# Mutations at the interface of a minibinder and NapD

The target is the chaperone NapD.

Target sequence: MKIVSLVLKYLPEHTRDVQLGVEAVPGASVAHDQGDGRMLVLIEDGEGYAVSDSIIQVHHVPHVMSVTLAYEYCDDALEPEEA

Starting binder sequence: SEEALVRRIFSILDEVDRLIGELTEAVRERAEGKGVKLATIMRLIRAIRAYLREVRGLIRELSKYGSEYIREIVLRWMIAPFLLQNNKEEAASQ

Co-folded model of the target and the binder:
Amino acid sequence: MKIVSLVLKYLPEHTRDVQLGVEAVPGASVAHDQGDGRMLVLIEDGEGYAVSDSIIQVHHVPHVMSVTLAYEYCDDALEPEEA
Amino acid sequence: SEEALVRRIFSILDEVDRLIGELTEAVRERAEGKGVKLATIMRLIRAIRAYLREVRGLIRELSKYGSEYIREIVLRWMIAPFLLQNNKEEAASQ
């Protein structure tokens, strides 16, 4: 099992468009949206896609200005601690 | 044991959720000018971070069991820091 979390930034007026774009990416879901131009997106592994490809697709969601990988979980390793 | 780990992790995550609620309220009250000190907010943030570091260690131990609860726990563990950072940035903007 592999799960990654991404922090997306965008202008708040585009929140609905960004949510829709994220939901179209394989394995991606909106975990939390404050409505202030920041969104937490989770990508889980599954059939028919690679998590790395889905991360790239999130970068291409219209109106997304930045994507930051925050955390990664793999069954046999954890990401180094947060800053 | 697996059961003991799961119970401990859920207990900590429930406390984290409660503390995030306190943090969110403190940040709102500070914005309203109710005299909430930034030091109080930062103390809450540090406490929550300490709990999340403990959970990370417990998740590592739990992952060895192939627990049916690992997905839910990891998701909660990933969401909490995002909420924490949002509150920190909001307080800094005040």

All structures and binding effects described here are computational predictions, not experimental measurements.

## The face of helix 3 and the flank of helix 2

The first variant carries F82M. In the starting design, our initial baseline, Phe82 of binder helix 3 lies against target Val7, His32, Arg38, Met39 and Leu40. For F82M, predicted binding to the target is far lower. No reliable bound arrangement emerges, so the methionine's contacts cannot be described. A flexible side chain, although hydrophobic, probably cannot cover this patch of strands as a broad, rigid ring does.

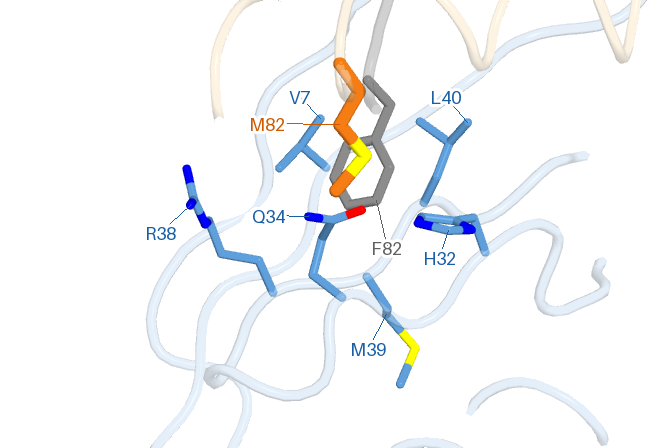
F82M with target Val7, His32, Gln34, Arg38, Met39 and Leu40, showing the old side chain in gray, the new one in orange and target residues in blue. Dashes in these pictures mark polar contacts in a single prediction; only those that persist from model to model count as bonds in the text.

R56I replaces a helix 2 arginine that touches target Leu78 and hydrogen-bonds to the backbone of target Glu79. Our model suggests that R56I does not appreciably affect recognition of the target. Ile56 makes no lasting contact, and binder Ser63 loses its hydrogen bond to the backbone of target Asp75. These contacts near the target's C-terminus apparently contribute little. The baseline keeps Arg56.

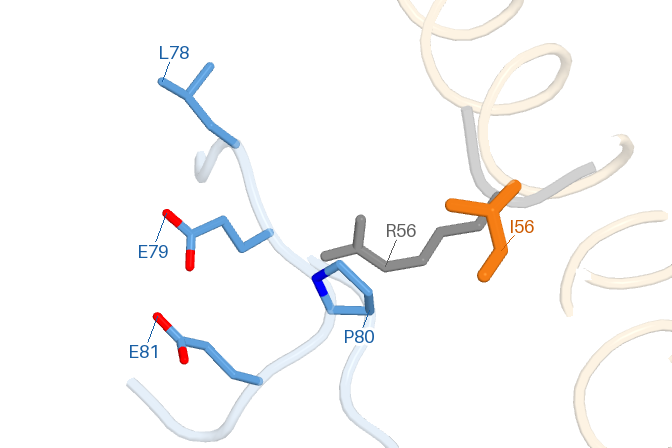
R56I with target Leu78, Glu79, Pro80 and Glu81.

## The C-terminal part of helix 3

N86V+E90D changes binder Asn86, which rests against target Gln34 and Arg38 and hydrogen-bonds to the latter, and binder Glu90, which has no consistent target contact. The variant's predicted engagement with the target intensifies greatly, and it becomes the baseline.

Val86 keeps the same neighbors without the hydrogen bond, Asp90 forms a salt bridge with target Arg38, and binder Glu89 gains one with target Lys9. Nonpolar packing and charge pairing may both help, but neither mutation can be credited separately.

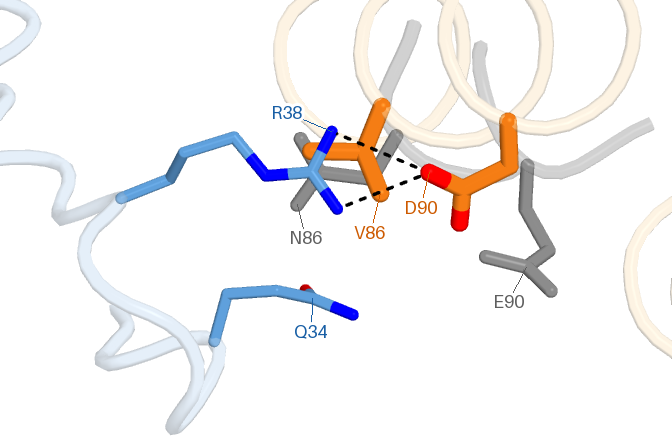
N86V+E90D with target Gln34 and Arg38.

P81N replaces a helix 3 proline that sits against target Tyr71. In the prediction, P81N renders the binder more potent at binding the target, and it is carried forward. Asn81 still touches the tyrosine and adds a hydrogen bond to it. The gain may come from that bond, or from restoring the backbone NH that proline cannot offer to a helix.

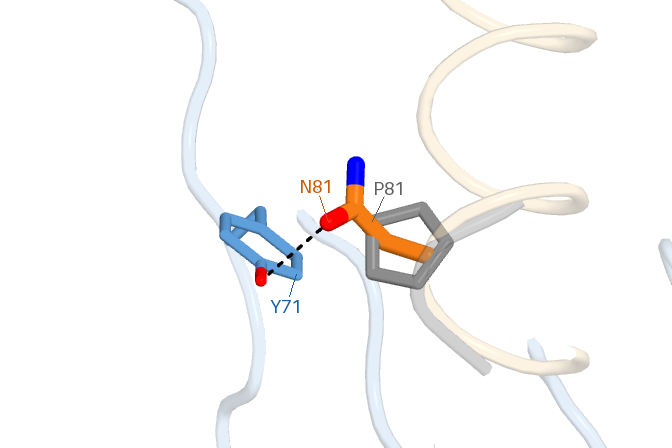
P81N with target Tyr71.

## Along helix 3 and its junction with helix 2

In K64N+R71K, the residues replaced are Lys64 of helix 2, which only grazes target Ala77, and Arg71 of helix 3, which touches target Met1 and forms a salt bridge with target Glu44. This pair, when placed in the baseline, leaves predicted binding about where it was and is not retained.

Asn64 has no persistent contact, while Lys71 keeps the arginine's partners, so either positive side chain seems to serve. Elsewhere, binder Arg56 gains contact with target Glu81, and binder Val74 trades target Ile3 for Leu78.

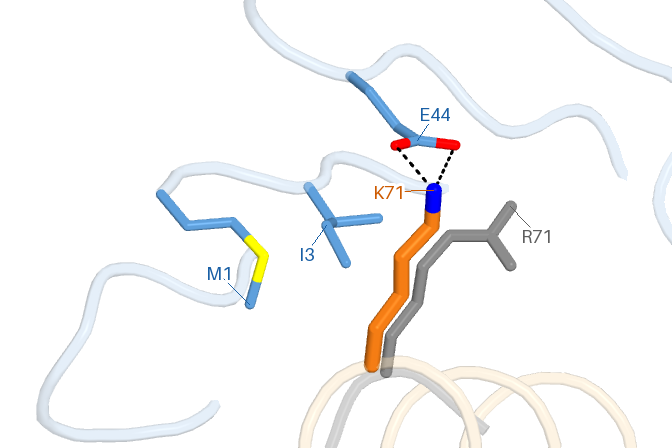
R71K with target Met1, Ile3 and Glu44.

F82S+E89D removes the binder's Phe82 ring, now lying against target Val7, His32, Gln34, Arg38, Met39 and Leu40, and shortens binder Glu89, which forms salt bridges with target Lys9 and Arg38. The combination leaves the design a much weaker binder in the model, so the baseline stands.

The binder shifts on the target, rearranging contacts around target Met1, Ile3 and Tyr73. Ser82 hydrogen-bonds to target Ser5 and touches target Leu40, while Asp89 holds no steady contact. Loss of the ring is a plausible cause, given F82M, although this variant alone cannot separate the mutations.

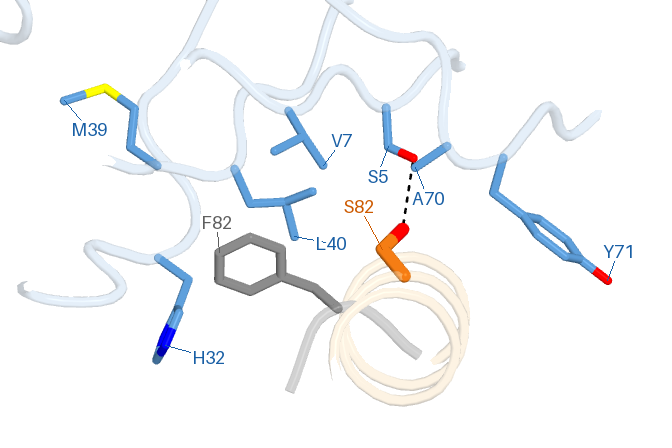
F82S with target Ser5, Val7, His32, Met39, Leu40, Ala70 and Tyr71.

I70Y enlarges a residue early in helix 3 that nestles against target Met1 and Tyr73. For I70Y, computed binding to the target is far lower, and Ile70 stays. Tyr70 retains these neighbors and even hydrogen-bonds to target Tyr73, so the contacts do not explain the loss. The larger ring may simply fit poorly.

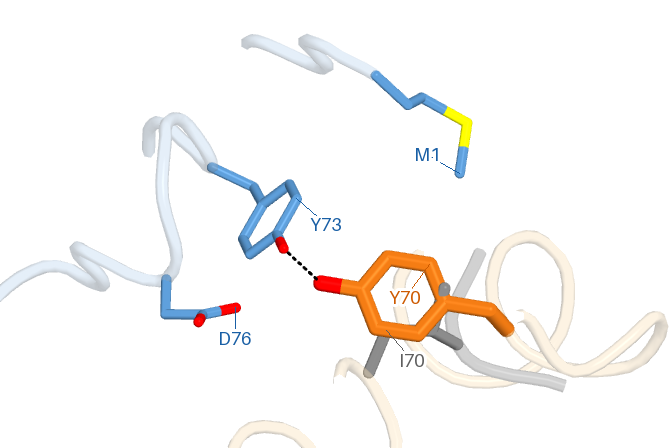
I70Y with target Met1, Tyr73 and Asp76.

M78K puts a positive charge in helix 3 where methionine lies across the target's strand residues Ile3, Ser5 and Tyr71. Our model suggests that M78K severely hinders recognition of the target, and it is set aside.

Lys78 touches target Ser5 and Ile3, hydrogen-bonding to the former and to the backbone of the latter. The binder moves: its Arg56 gains a salt bridge with target Asp75, but its Ile70 leaves target Tyr73 and its Asn81 loses the hydrogen bond to target Tyr71. The new bonds probably cannot repay the cost of removing a charge from water.

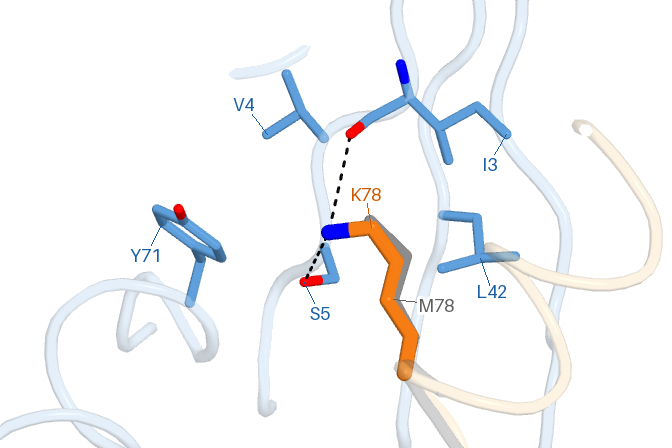
M78K, with the old binder laid onto the new pose, beside target Ile3, Val4, Ser5, Leu42 and Tyr71.

## Charged and nonpolar patches on the target's strands

E89Q removes the charge through which binder Glu89 pairs with target Lys9 and Arg38. The E89Q variant's engagement with the target is predicted to remain about steady, and the baseline is unchanged. Gln89 makes a hydrogen bond to target Arg38 in place of the salt bridges. Those bridges seem to add little, as is common where water competes for charged groups.

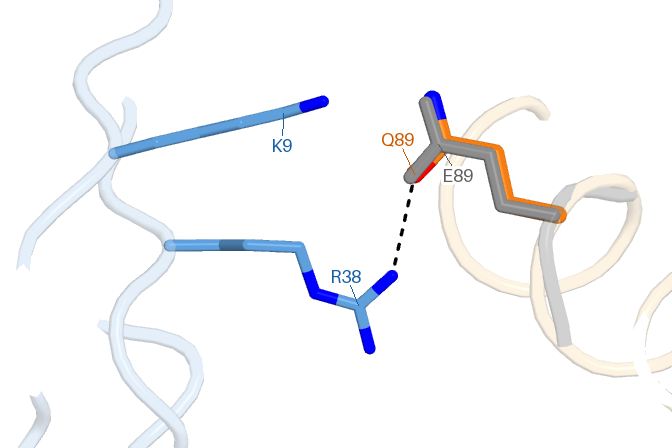
E89Q with target Lys9 and Arg38.

L75I moves the branch point of a helix 3 side chain that touches target Leu42. L75I is expected to render the binder more potent at binding the target, and it joins the baseline. Ile75 touches the same leucine, so the contacts offer no clear explanation. Its shape may fit this nonpolar surface more closely.

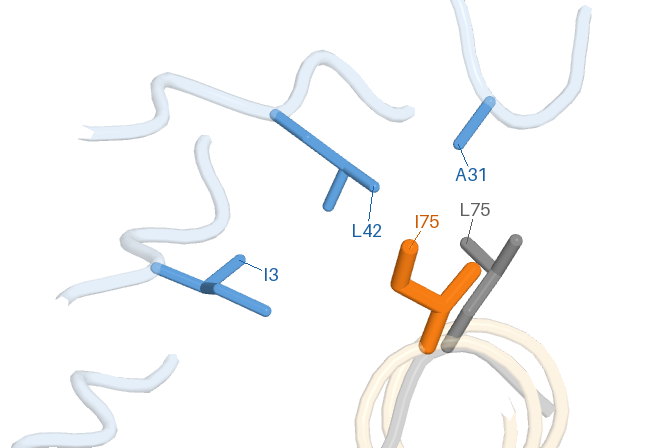
L75I with target Ile3, Ala31 and Leu42.

V86F introduces an aromatic ring where binder Val86 meets target Gln34 and Arg38. When placed in the baseline, V86F shifts modelled binding very unfavorably, so valine remains.

Phe86 has the same partners, and binder Met78 gains contact with target Glu72. However, binder Phe82 loses contact with target Arg38, and binder Glu89 loses its salt bridge with target Lys9. The added bulk probably disturbs the packing around the neighboring Phe82 ring.

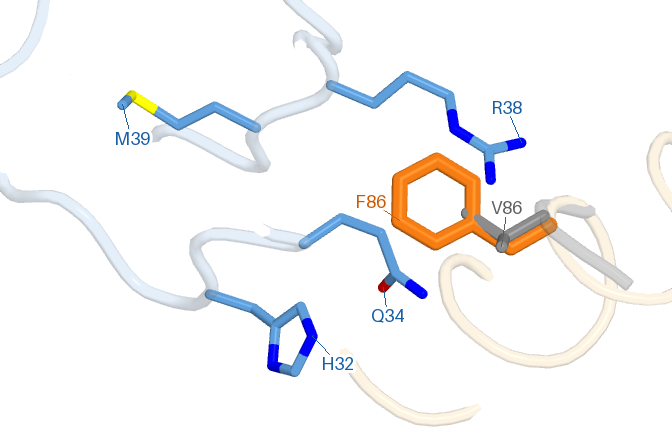
V86F with target His32, Gln34, Arg38 and Met39.

M78Q exchanges binder Met78, in contact with target Ile3, Ser5 and Tyr71, for an uncharged polar residue of similar length. M78Q leaves the design a weaker binder by prediction and is not adopted. Gln78 still reaches target Ser5 and Tyr71, but no longer Ile3. Together with M78K, this suggests that the site prefers a nonpolar side chain, with a neutral amide costing less than lysine.

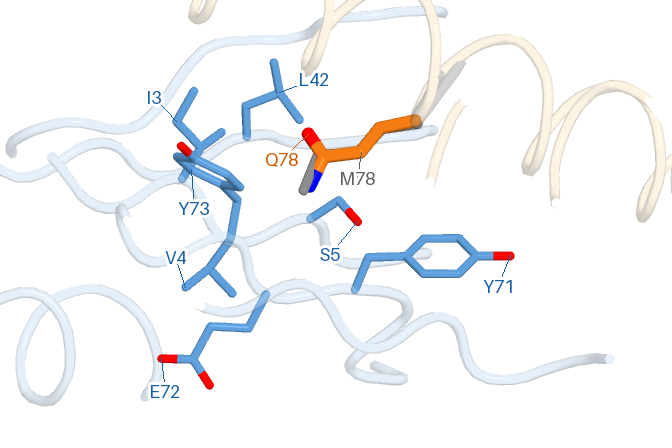
M78Q with target Ile3, Val4, Ser5, Leu42, Tyr71, Glu72 and Tyr73.

E89D, now on its own, shortens the binder side chain that bridges to target Lys9 and Arg38. For E89D, predicted binding to the target is essentially steady, and Glu89 is kept.

Asp89 only brushes target Arg38. Binder Ile59 and Met78 gain contacts with target Leu78 and Glu72, respectively, while binder Ile70 loses target Tyr73. The salt bridges again appear dispensable, which points to F82S as the main source of the loss in F82S+E89D.

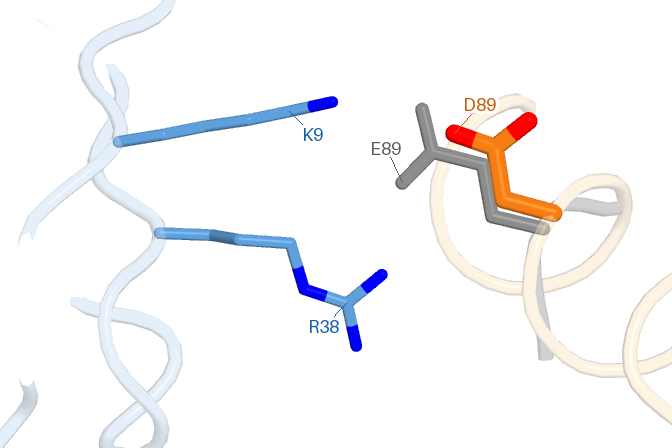
E89D with target Lys9 and Arg38.

## Around target Tyr71, Tyr73 and Leu78

W77F reduces the size of a helix 3 aromatic residue that leans on target Tyr71 and Leu78. Our model suggests that W77F has little effect on recognition of the target, and the baseline retains tryptophan. Phe77 keeps target Tyr71 but not Leu78, and binder Met78 picks up target Val4. The smaller ring appears sufficient here.

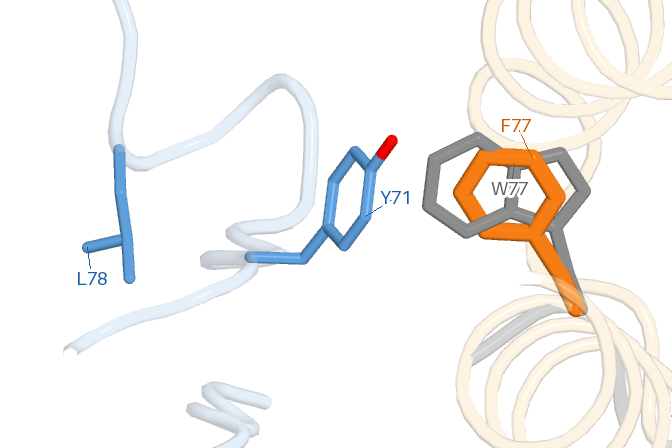
W77F with target Tyr71 and Leu78.

I70N+M78E places polar groups at binder Ile70, which contacts target Met1 and Tyr73, and binder Met78, which contacts target Ile3, Ser5 and Tyr71. This variant's engagement with the target is predicted to fade, so neither mutation is carried forward.

Asn70 only skims target Met1, Tyr73 and Asp75. Glu78 touches target Ser5 and Tyr71 and hydrogen-bonds to the serine, but misses target Ile3, while binder Arg71 adds packing against target Glu44. Reduced nonpolar contact is a likely cause, though each mutation's share is unknown.

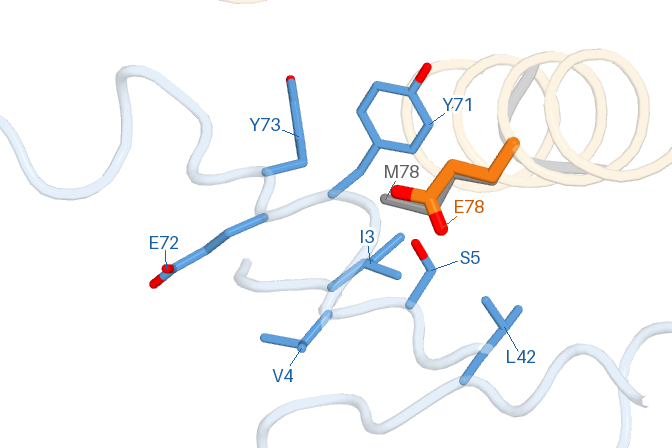
M78E with target Ile3, Val4, Ser5, Leu42, Tyr71, Glu72 and Tyr73.

R53Y+R56Q alters binder helix 2. Its Arg53 has no regular target contact, whereas its Arg56 lies against target Leu78 and Glu81 and hydrogen-bonds to the backbone of target Pro80 and Glu81. As computed, the pair renders the binder neither clearly more nor less potent at binding the target, and the baseline stands.

Tyr53 likewise finds no stable partner. Gln56 touches target Leu78 and hydrogen-bonds to its backbone, and binder Ile59 also reaches that leucine. As with R56I, this edge of the interface seems tolerant of change.

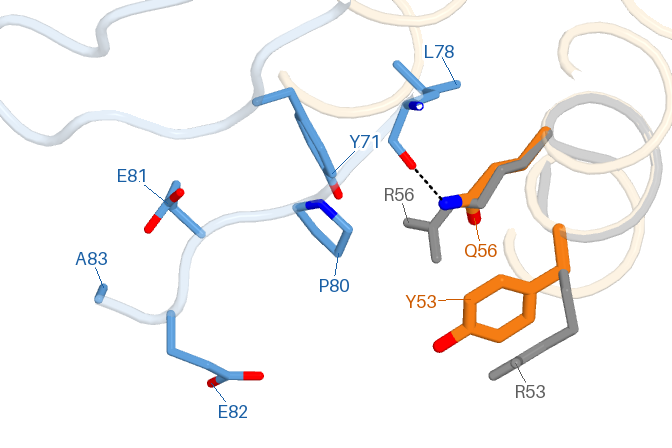
R53Y+R56Q with target Tyr71, Leu78, Pro80, Glu81, Glu82 and Ala83.

## The whole interface

The best design overall carries L75I+P81N+N86V+E90D. It is predicted to bind far better than the starting design, and its interface is modelled with confidence.

Final binder sequence: SEEALVRRIFSILDEVDRLIGELTEAVRERAEGKGVKLATIMRLIRAIRAYLREVRGLIRELSKYGSEYIREIVIRWMIANFLLQVNKEDAASQ

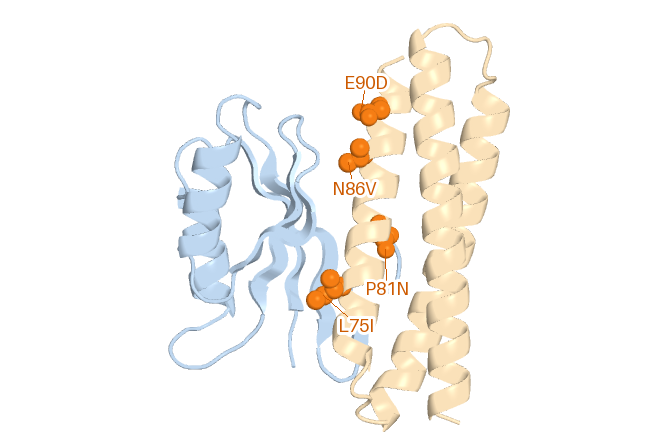
The whole final complex, with the target in pale blue, the binder in pale orange and the side chains that differ from the start as orange spheres.

The predictions favor a binder that lays well-fitted nonpolar side chains from helix 3 across NapD's strands. The key binder residues are an aromatic Phe82 on the patch around target Val7, His32 and Leu40, a nonpolar Met78 over target Ile3, Ser5 and Tyr71, and a compact, aliphatic Ile70 beside target Met1 and Tyr73.

Around this core, the predictions prefer isoleucine to leucine at binder position 75, facing target Leu42, and asparagine to proline at position 81, facing target Tyr71. They also favor binder Val86 and Asp90 together at target Arg38. Binder positions 53, 56, 64, 71, 77 and 89 tolerate the substitutions tried, although those at 71 and 77 preserve positive charge and aromatic character, respectively.

The changes to avoid in the binder, according to the predictions, are removing the ring at 82, placing a polar or charged side chain at 78, and adding a bulky aromatic at 70 or 86. At positions 70, 78 and 82, new hydrogen bonds do not appear to make up for a poorer nonpolar fit.